The target is a DUF2769 domain-containing protein from Pseudomonadota, or possibly one domain of it.

Target sequence: MSEVARTKENLEHCRCMDCPSYTLGCKVKNMPGNVYKLMGDLNDVEHFEALYCAFEKSRCIEEDRGCLCEQCPVHAQYHLNREDYCLKTGGLTEPEAAEAYQNHIEQERLRH

The site is mostly helical. It includes the target's charged K8, E12, D18 and K27 and its nonpolar L11, M17, L24, V28, M31, P32, V35, L38 and M39, along with Y36.

The binder is a 63-residue minibinder that starts as: SKIEELFIELSKRLKNKDQRMALRMITYIIDEFNEEDIDEEGAEELIEALEEALEVVKKKLSQ

Every structure and binding outcome here comes from prediction, and nothing is measured. Each round makes one edit to the current lead, initially the starting design, which the prediction cannot place reliably on the target.

## Round 1: E36H

E36H replaces an acidic residue in a binder loop, where no contacts can be assigned. The variant is dropped, as it is predicted to bind worse. Its placement is still uncertain, so contacts offer no explanation.

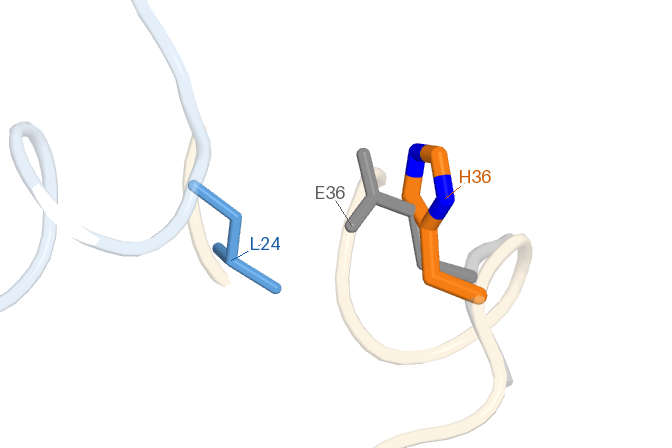
E36H near the target's L24, with the old side chain gray, the new one orange and target residues blue. Throughout, dashed lines are the polar contacts of just the one model drawn; some don't hold up in repeat predictions, and the text doesn't count them.

## Round 2: L50Y

L50Y puts a larger, aromatic side chain on the binder's helix 3, where the leucine has no known partner. Predicted affinity goes down. No dependable binding mode emerges to show why.

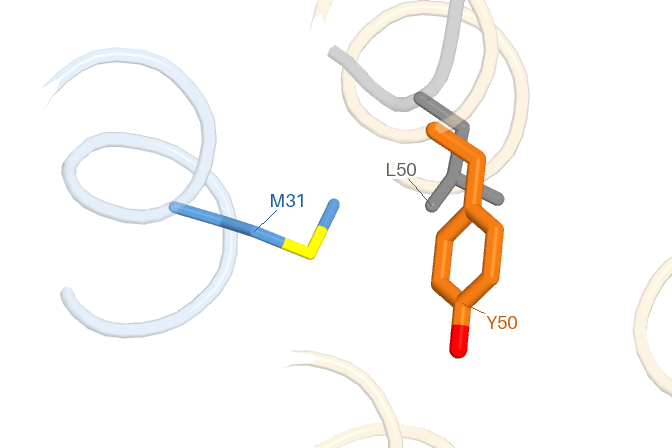
L50Y beside the target's M31.

## Round 3: E32F

E32F trades a charge on the binder's helix 2, its contacts unknown, for a nonpolar ring. Carrying E32F, the binder is predicted to bind worse than the current lead. Added hydrophobic surface does not settle it onto the target.

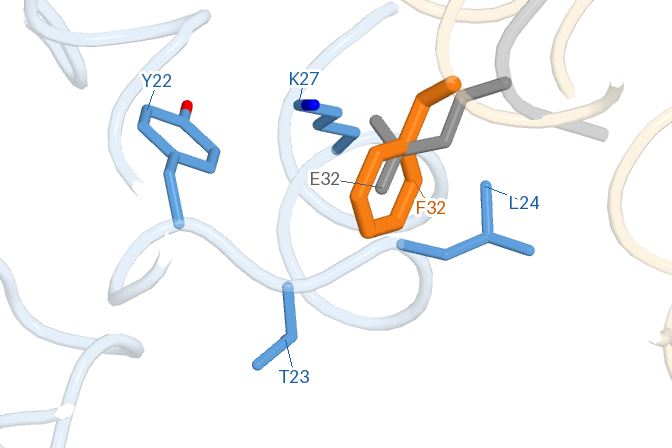
E32F with the target's Y22, T23, L24 and K27.

## Round 4: M25I

M25I swaps a flexible helix 2 side chain, with no assignable contacts, for a branched one. This variant is set aside, with weaker predicted binding. The complex remains too uncertain to interpret.

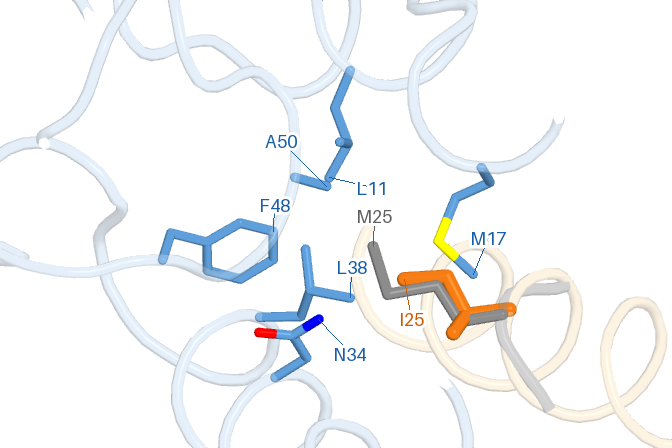
M25I among the target's L11, M17, N34, L38, F48 and A50.

## Round 5: A49Y

A49Y greatly enlarges a helix 3 residue that has no established partner. Predicted affinity falls. The binder still lacks a reliable position, leaving the cause open.

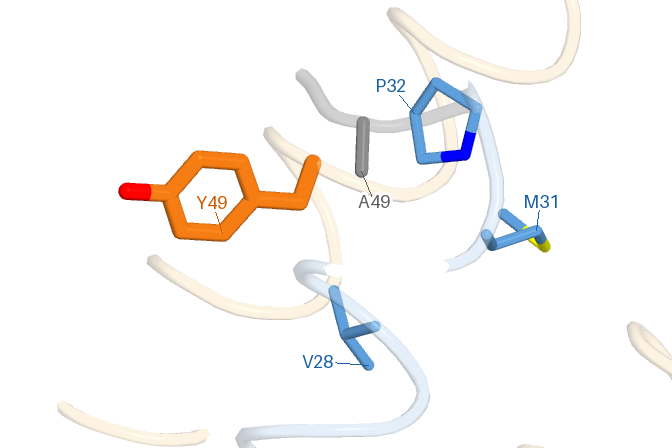
A49Y near the target's V28, M31 and P32.

## Round 6: M25A

M25A cuts the same methionine, its contacts still undefined, back to a methyl group. With M25A, the binder is expected to bind worse than the current lead. Placement stays unresolved, but since isoleucine also loses, methionine's length or flexibility may matter.

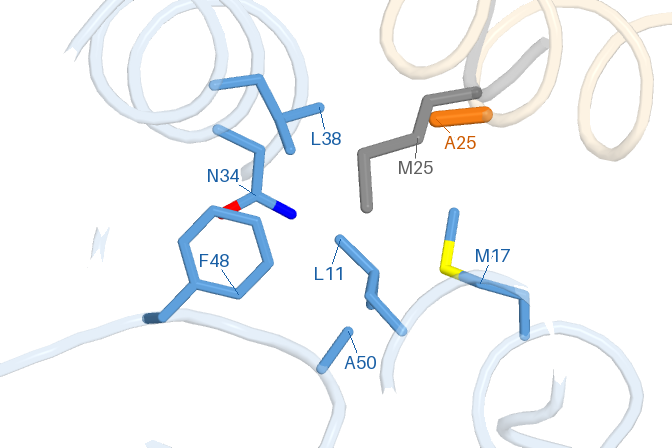
M25A among the target's L11, M17, N34, L38, F48 and A50.

## Round 7: Y28H

Y28H puts a smaller, more polar ring on helix 2, where the tyrosine has no identifiable contacts. The variant is a keeper, predicted to bind far better, and becomes the current lead.

The binder now takes a defined position, with H28 resting against the target's M17 and hydrogen bonding to its backbone. Histidine probably places a ring nitrogen where tyrosine cannot offer a matching bond. Because a backbone hydrogen bond demands precise geometry, it may help fix the whole interface.

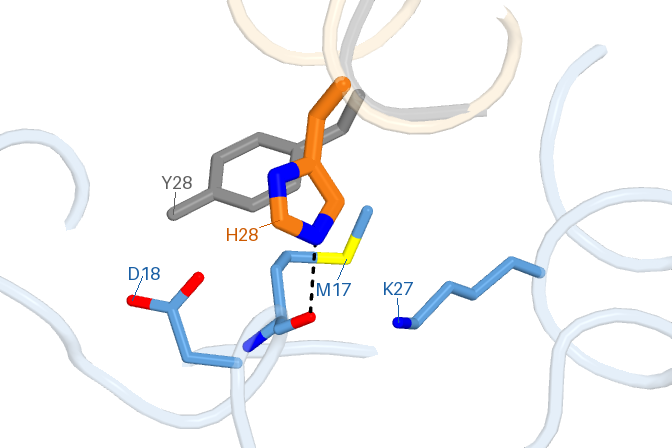
Y28H with the target's M17, D18 and K27.

## Round 8: R24L

R24L replaces a helix 2 arginine that only grazes the target's E12. Predicted affinity drops. The leucine finds no lasting partner, although the binder's M21 gains contact with the target's L38, and its A53 with the target's V35. A positive charge near an acidic residue may help even without close contact.

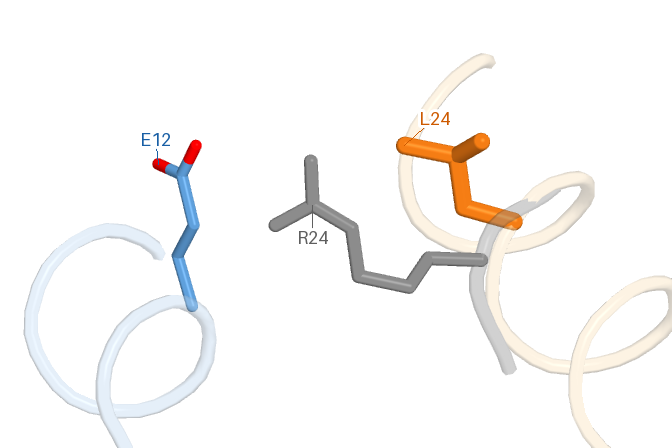
R24L beside the target's E12.

## Round 9: I26F

I26F enlarges a helix 2 residue that sits against the target's M31 and V35. Carrying I26F, the binder is predicted to bind far worse than the current lead. The defined binding mode disappears. Both side chains are nonpolar, so shape is the likely problem: a rigid ring may not fit where isoleucine does.

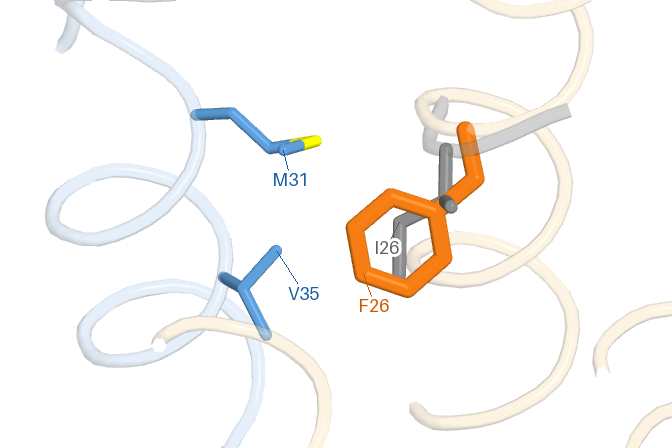
I26F against the target's M31 and V35.

## Round 10: K60I

K60I alters a helix 3 lysine lying along the target's Y36 and M39. The variant is dropped for weaker predicted binding. Isoleucine keeps both partners, and the binder's M21 picks up the target's L38, so the contacts do not explain the loss. Lysine's long carbon chain may already supply the packing needed here.

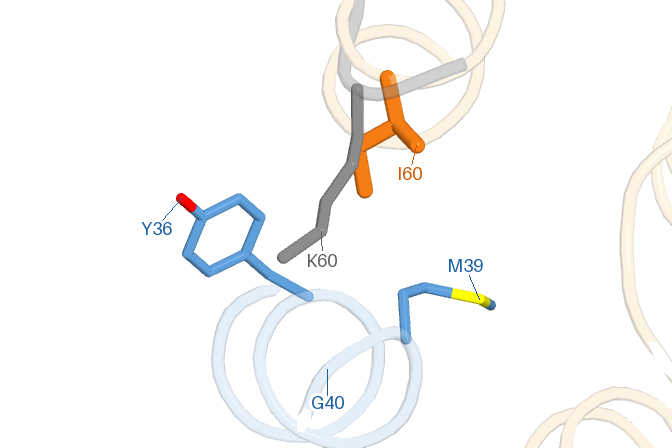
K60I with the target's Y36, M39 and G40.

## Round 11: L50Y

L50Y returns in the current lead, where the leucine contacts the target's M31. Predicted affinity goes down sharply. The binder can no longer be placed with confidence. Tyrosine loses in both backgrounds, suggesting that its bulk or its hydroxyl suits this nonpolar spot poorly.

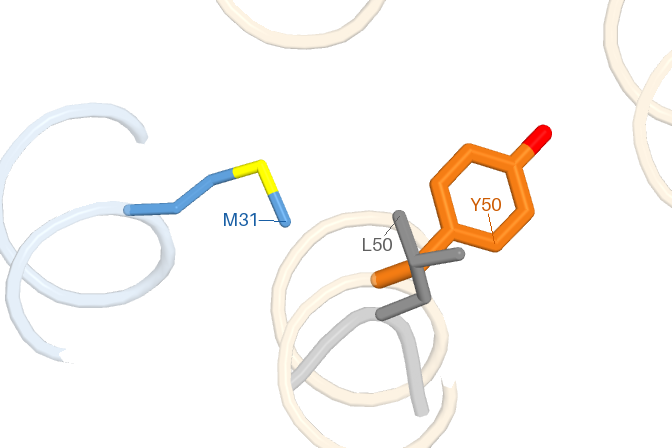
L50Y against the target's M31.

## Round 12: F33L

F33L shrinks a helix 2 side chain that leans on the target's L24. With F33L, the binder is expected to bind worse than the current lead.

Leucine hardly reaches L24. The binder's I38 also loses that residue, and its I29 loses the target's M17. New contacts from the binder's M21 and M25, to the target's L38 and M17 respectively, do not compensate. The ring may support the packing of nearby residues.

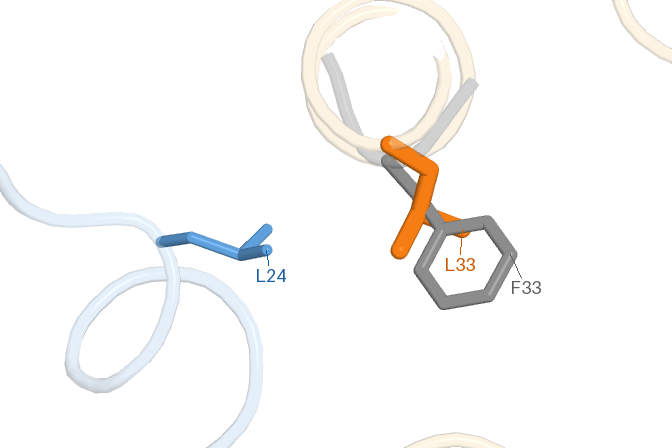
F33L beside the target's L24.

## Round 13: A53T

A53T enlarges a helix 3 alanine that just brushes the target's P32. The variant is kept as the current lead, with better predicted binding.

T53 meets the target's V35, while the binder's A22 gains the target's M39 and its M25 gains the target's M17. Threonine's small branch probably fills spare room without forcing the helices apart.

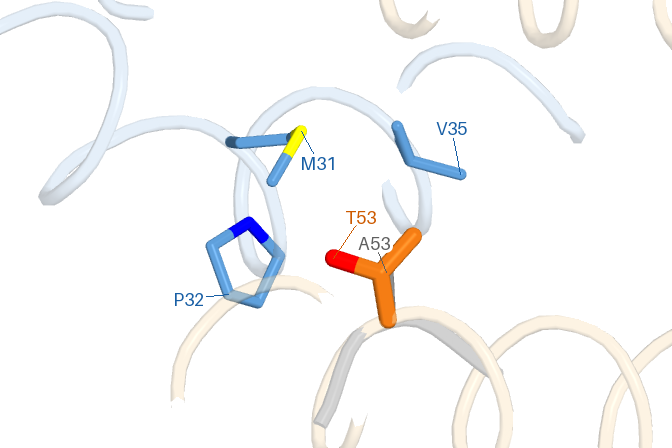
A53T with the target's M31, P32 and V35.

## Round 14: E32N

E32N removes a helix 2 glutamate that lies against the target's L24 and K27 and forms a salt bridge with the lysine. Predicted affinity stays about the same, so the current lead stands.

N32 hydrogen bonds to K27, and the binder's H28 now also touches and hydrogen bonds to that lysine. These bonds plausibly offset the lost salt bridge. Together with E32F, this suggests that polarity matters more here than charge.

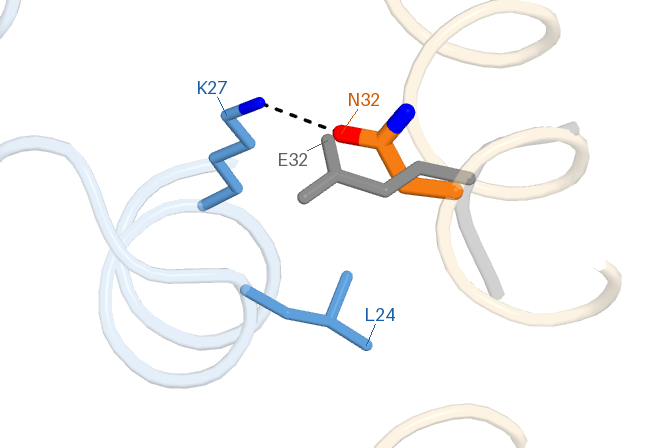
E32N with the target's L24 and K27.

## Round 15: M21Q

M21Q puts an amide in place of a helix 2 methionine touching the target's K8, L11 and E12. Carrying M21Q, the binder is predicted to bind far better, and it becomes the current lead.

Q21 keeps K8 and E12 but leaves L11, and the surrounding contacts rearrange. The binder's R20 takes over from its K17 as the salt bridge partner of the target's E12. The binder's D18 trades its salt bridge with the target's K8 for a hydrogen bond through its own backbone. Contact with the target's M39 passes from the binder's A22 to its L14. Glutamine, similar in length to methionine but polar, likely suits these charged surroundings better.

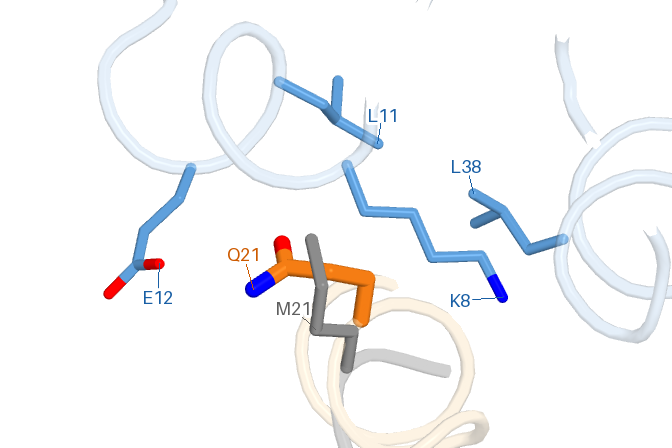
M21Q among the target's K8, L11, E12 and L38.

## Round 16: R20T

R20T replaces the helix 2 arginine now bridging to the target's E12. The variant brings no real predicted gain or loss and is not carried forward. Threonine makes no stable target contact, so the bridge seems dispensable, perhaps because water competes for it or the binder's R24 remains near E12.

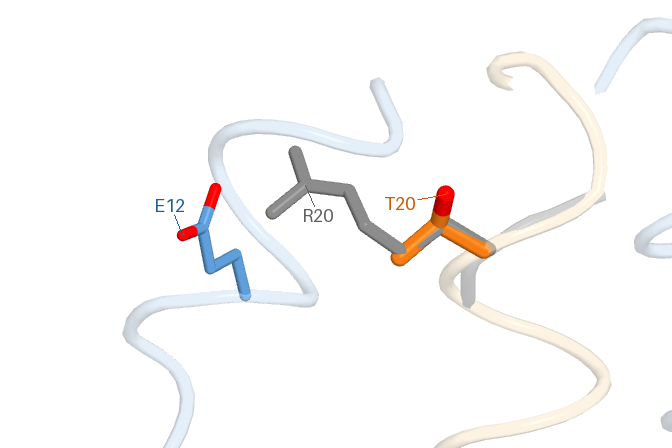
R20T beside the target's E12.

## Round 17: V56I

V56I adds a carbon to a helix 3 valine touching the target's Y36. Predicted affinity is essentially unchanged, and valine stays. Isoleucine also reaches the target's P32, while the binder's M25 gains the target's F48 and its F33 gains the target's L24. Extra contacts alone do not guarantee a better prediction.

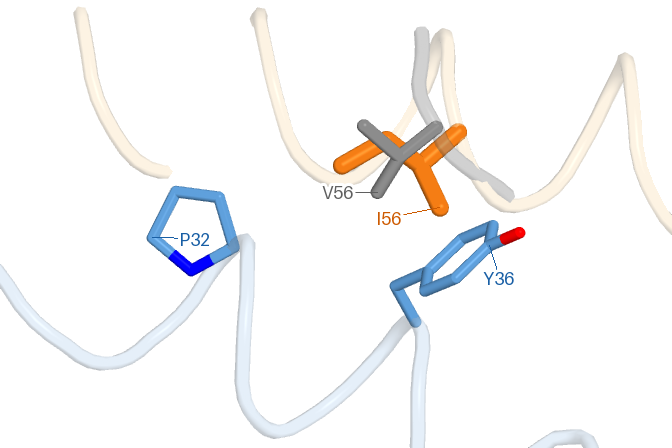
V56I with the target's P32 and Y36.

## Round 18: L46I

L46I moves the branch of a helix 3 side chain resting on the target's V28. With L46I, the binder is expected to bind like the current lead, which is retained. Isoleucine keeps the V28 contact, so either shape appears to serve.

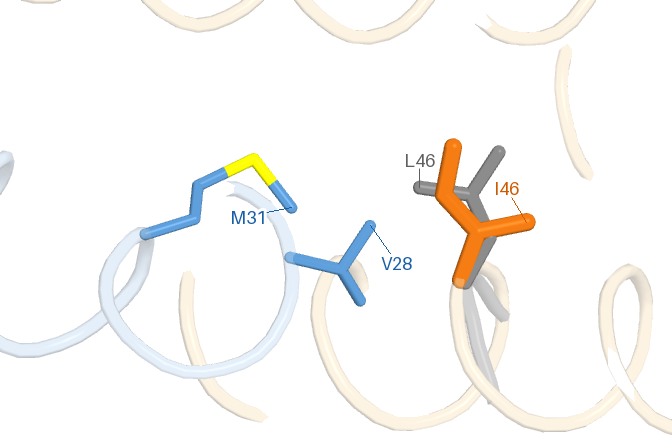
L46I near the target's V28 and M31.

## What the target wants

The best design carries Y28H, A53T and M21Q. It has a confidently modelled interface and is predicted to bind far better than the start.

Final sequence: SKIEELFIELSKRLKNKDQRQALRMITHIIDEFNEEDIDEEGAEELIEALEETLEVVKKKLSQ

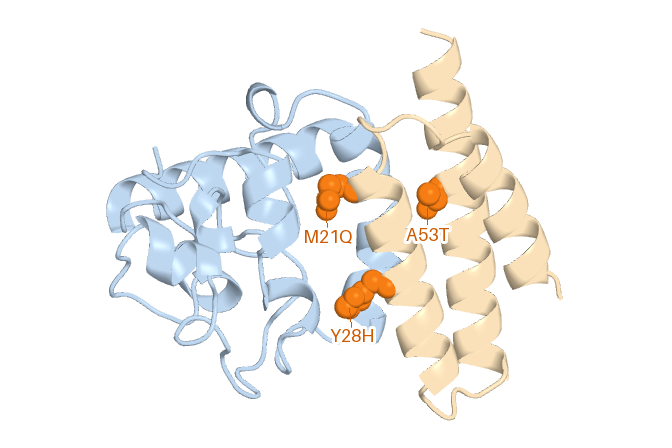
The final complex, with the target pale blue, the binder pale orange and the side chains that differ from the start as orange spheres.

The predictions favor a closely fitted nonpolar center. The binder's M25, I26, I29 and L50 together cover the target's M17, M31, V35 and L38, and a small branched residue at binder position 53 adds to the contact with V35. Farther along helix 3, K60 lies on the target's Y36 and M39.

Around that center, they favor polar side chains on the binder: histidine at 28 for the target's M17 backbone, glutamine at 21 beside the target's K8 and E12, arginine at 24 near E12, and glutamate or asparagine at 32 for the target's K27. Binder positions 20, 46 and 56 tolerate the changes tried.

The predictions argue against large rings at binder positions 26 and 50, against shrinking F33, and against replacing R24 or K60 with branched nonpolar residues. The losses at 25, 36 and 49, and with phenylalanine at 32, are weaker warnings, since they arise before the binder has a defined position.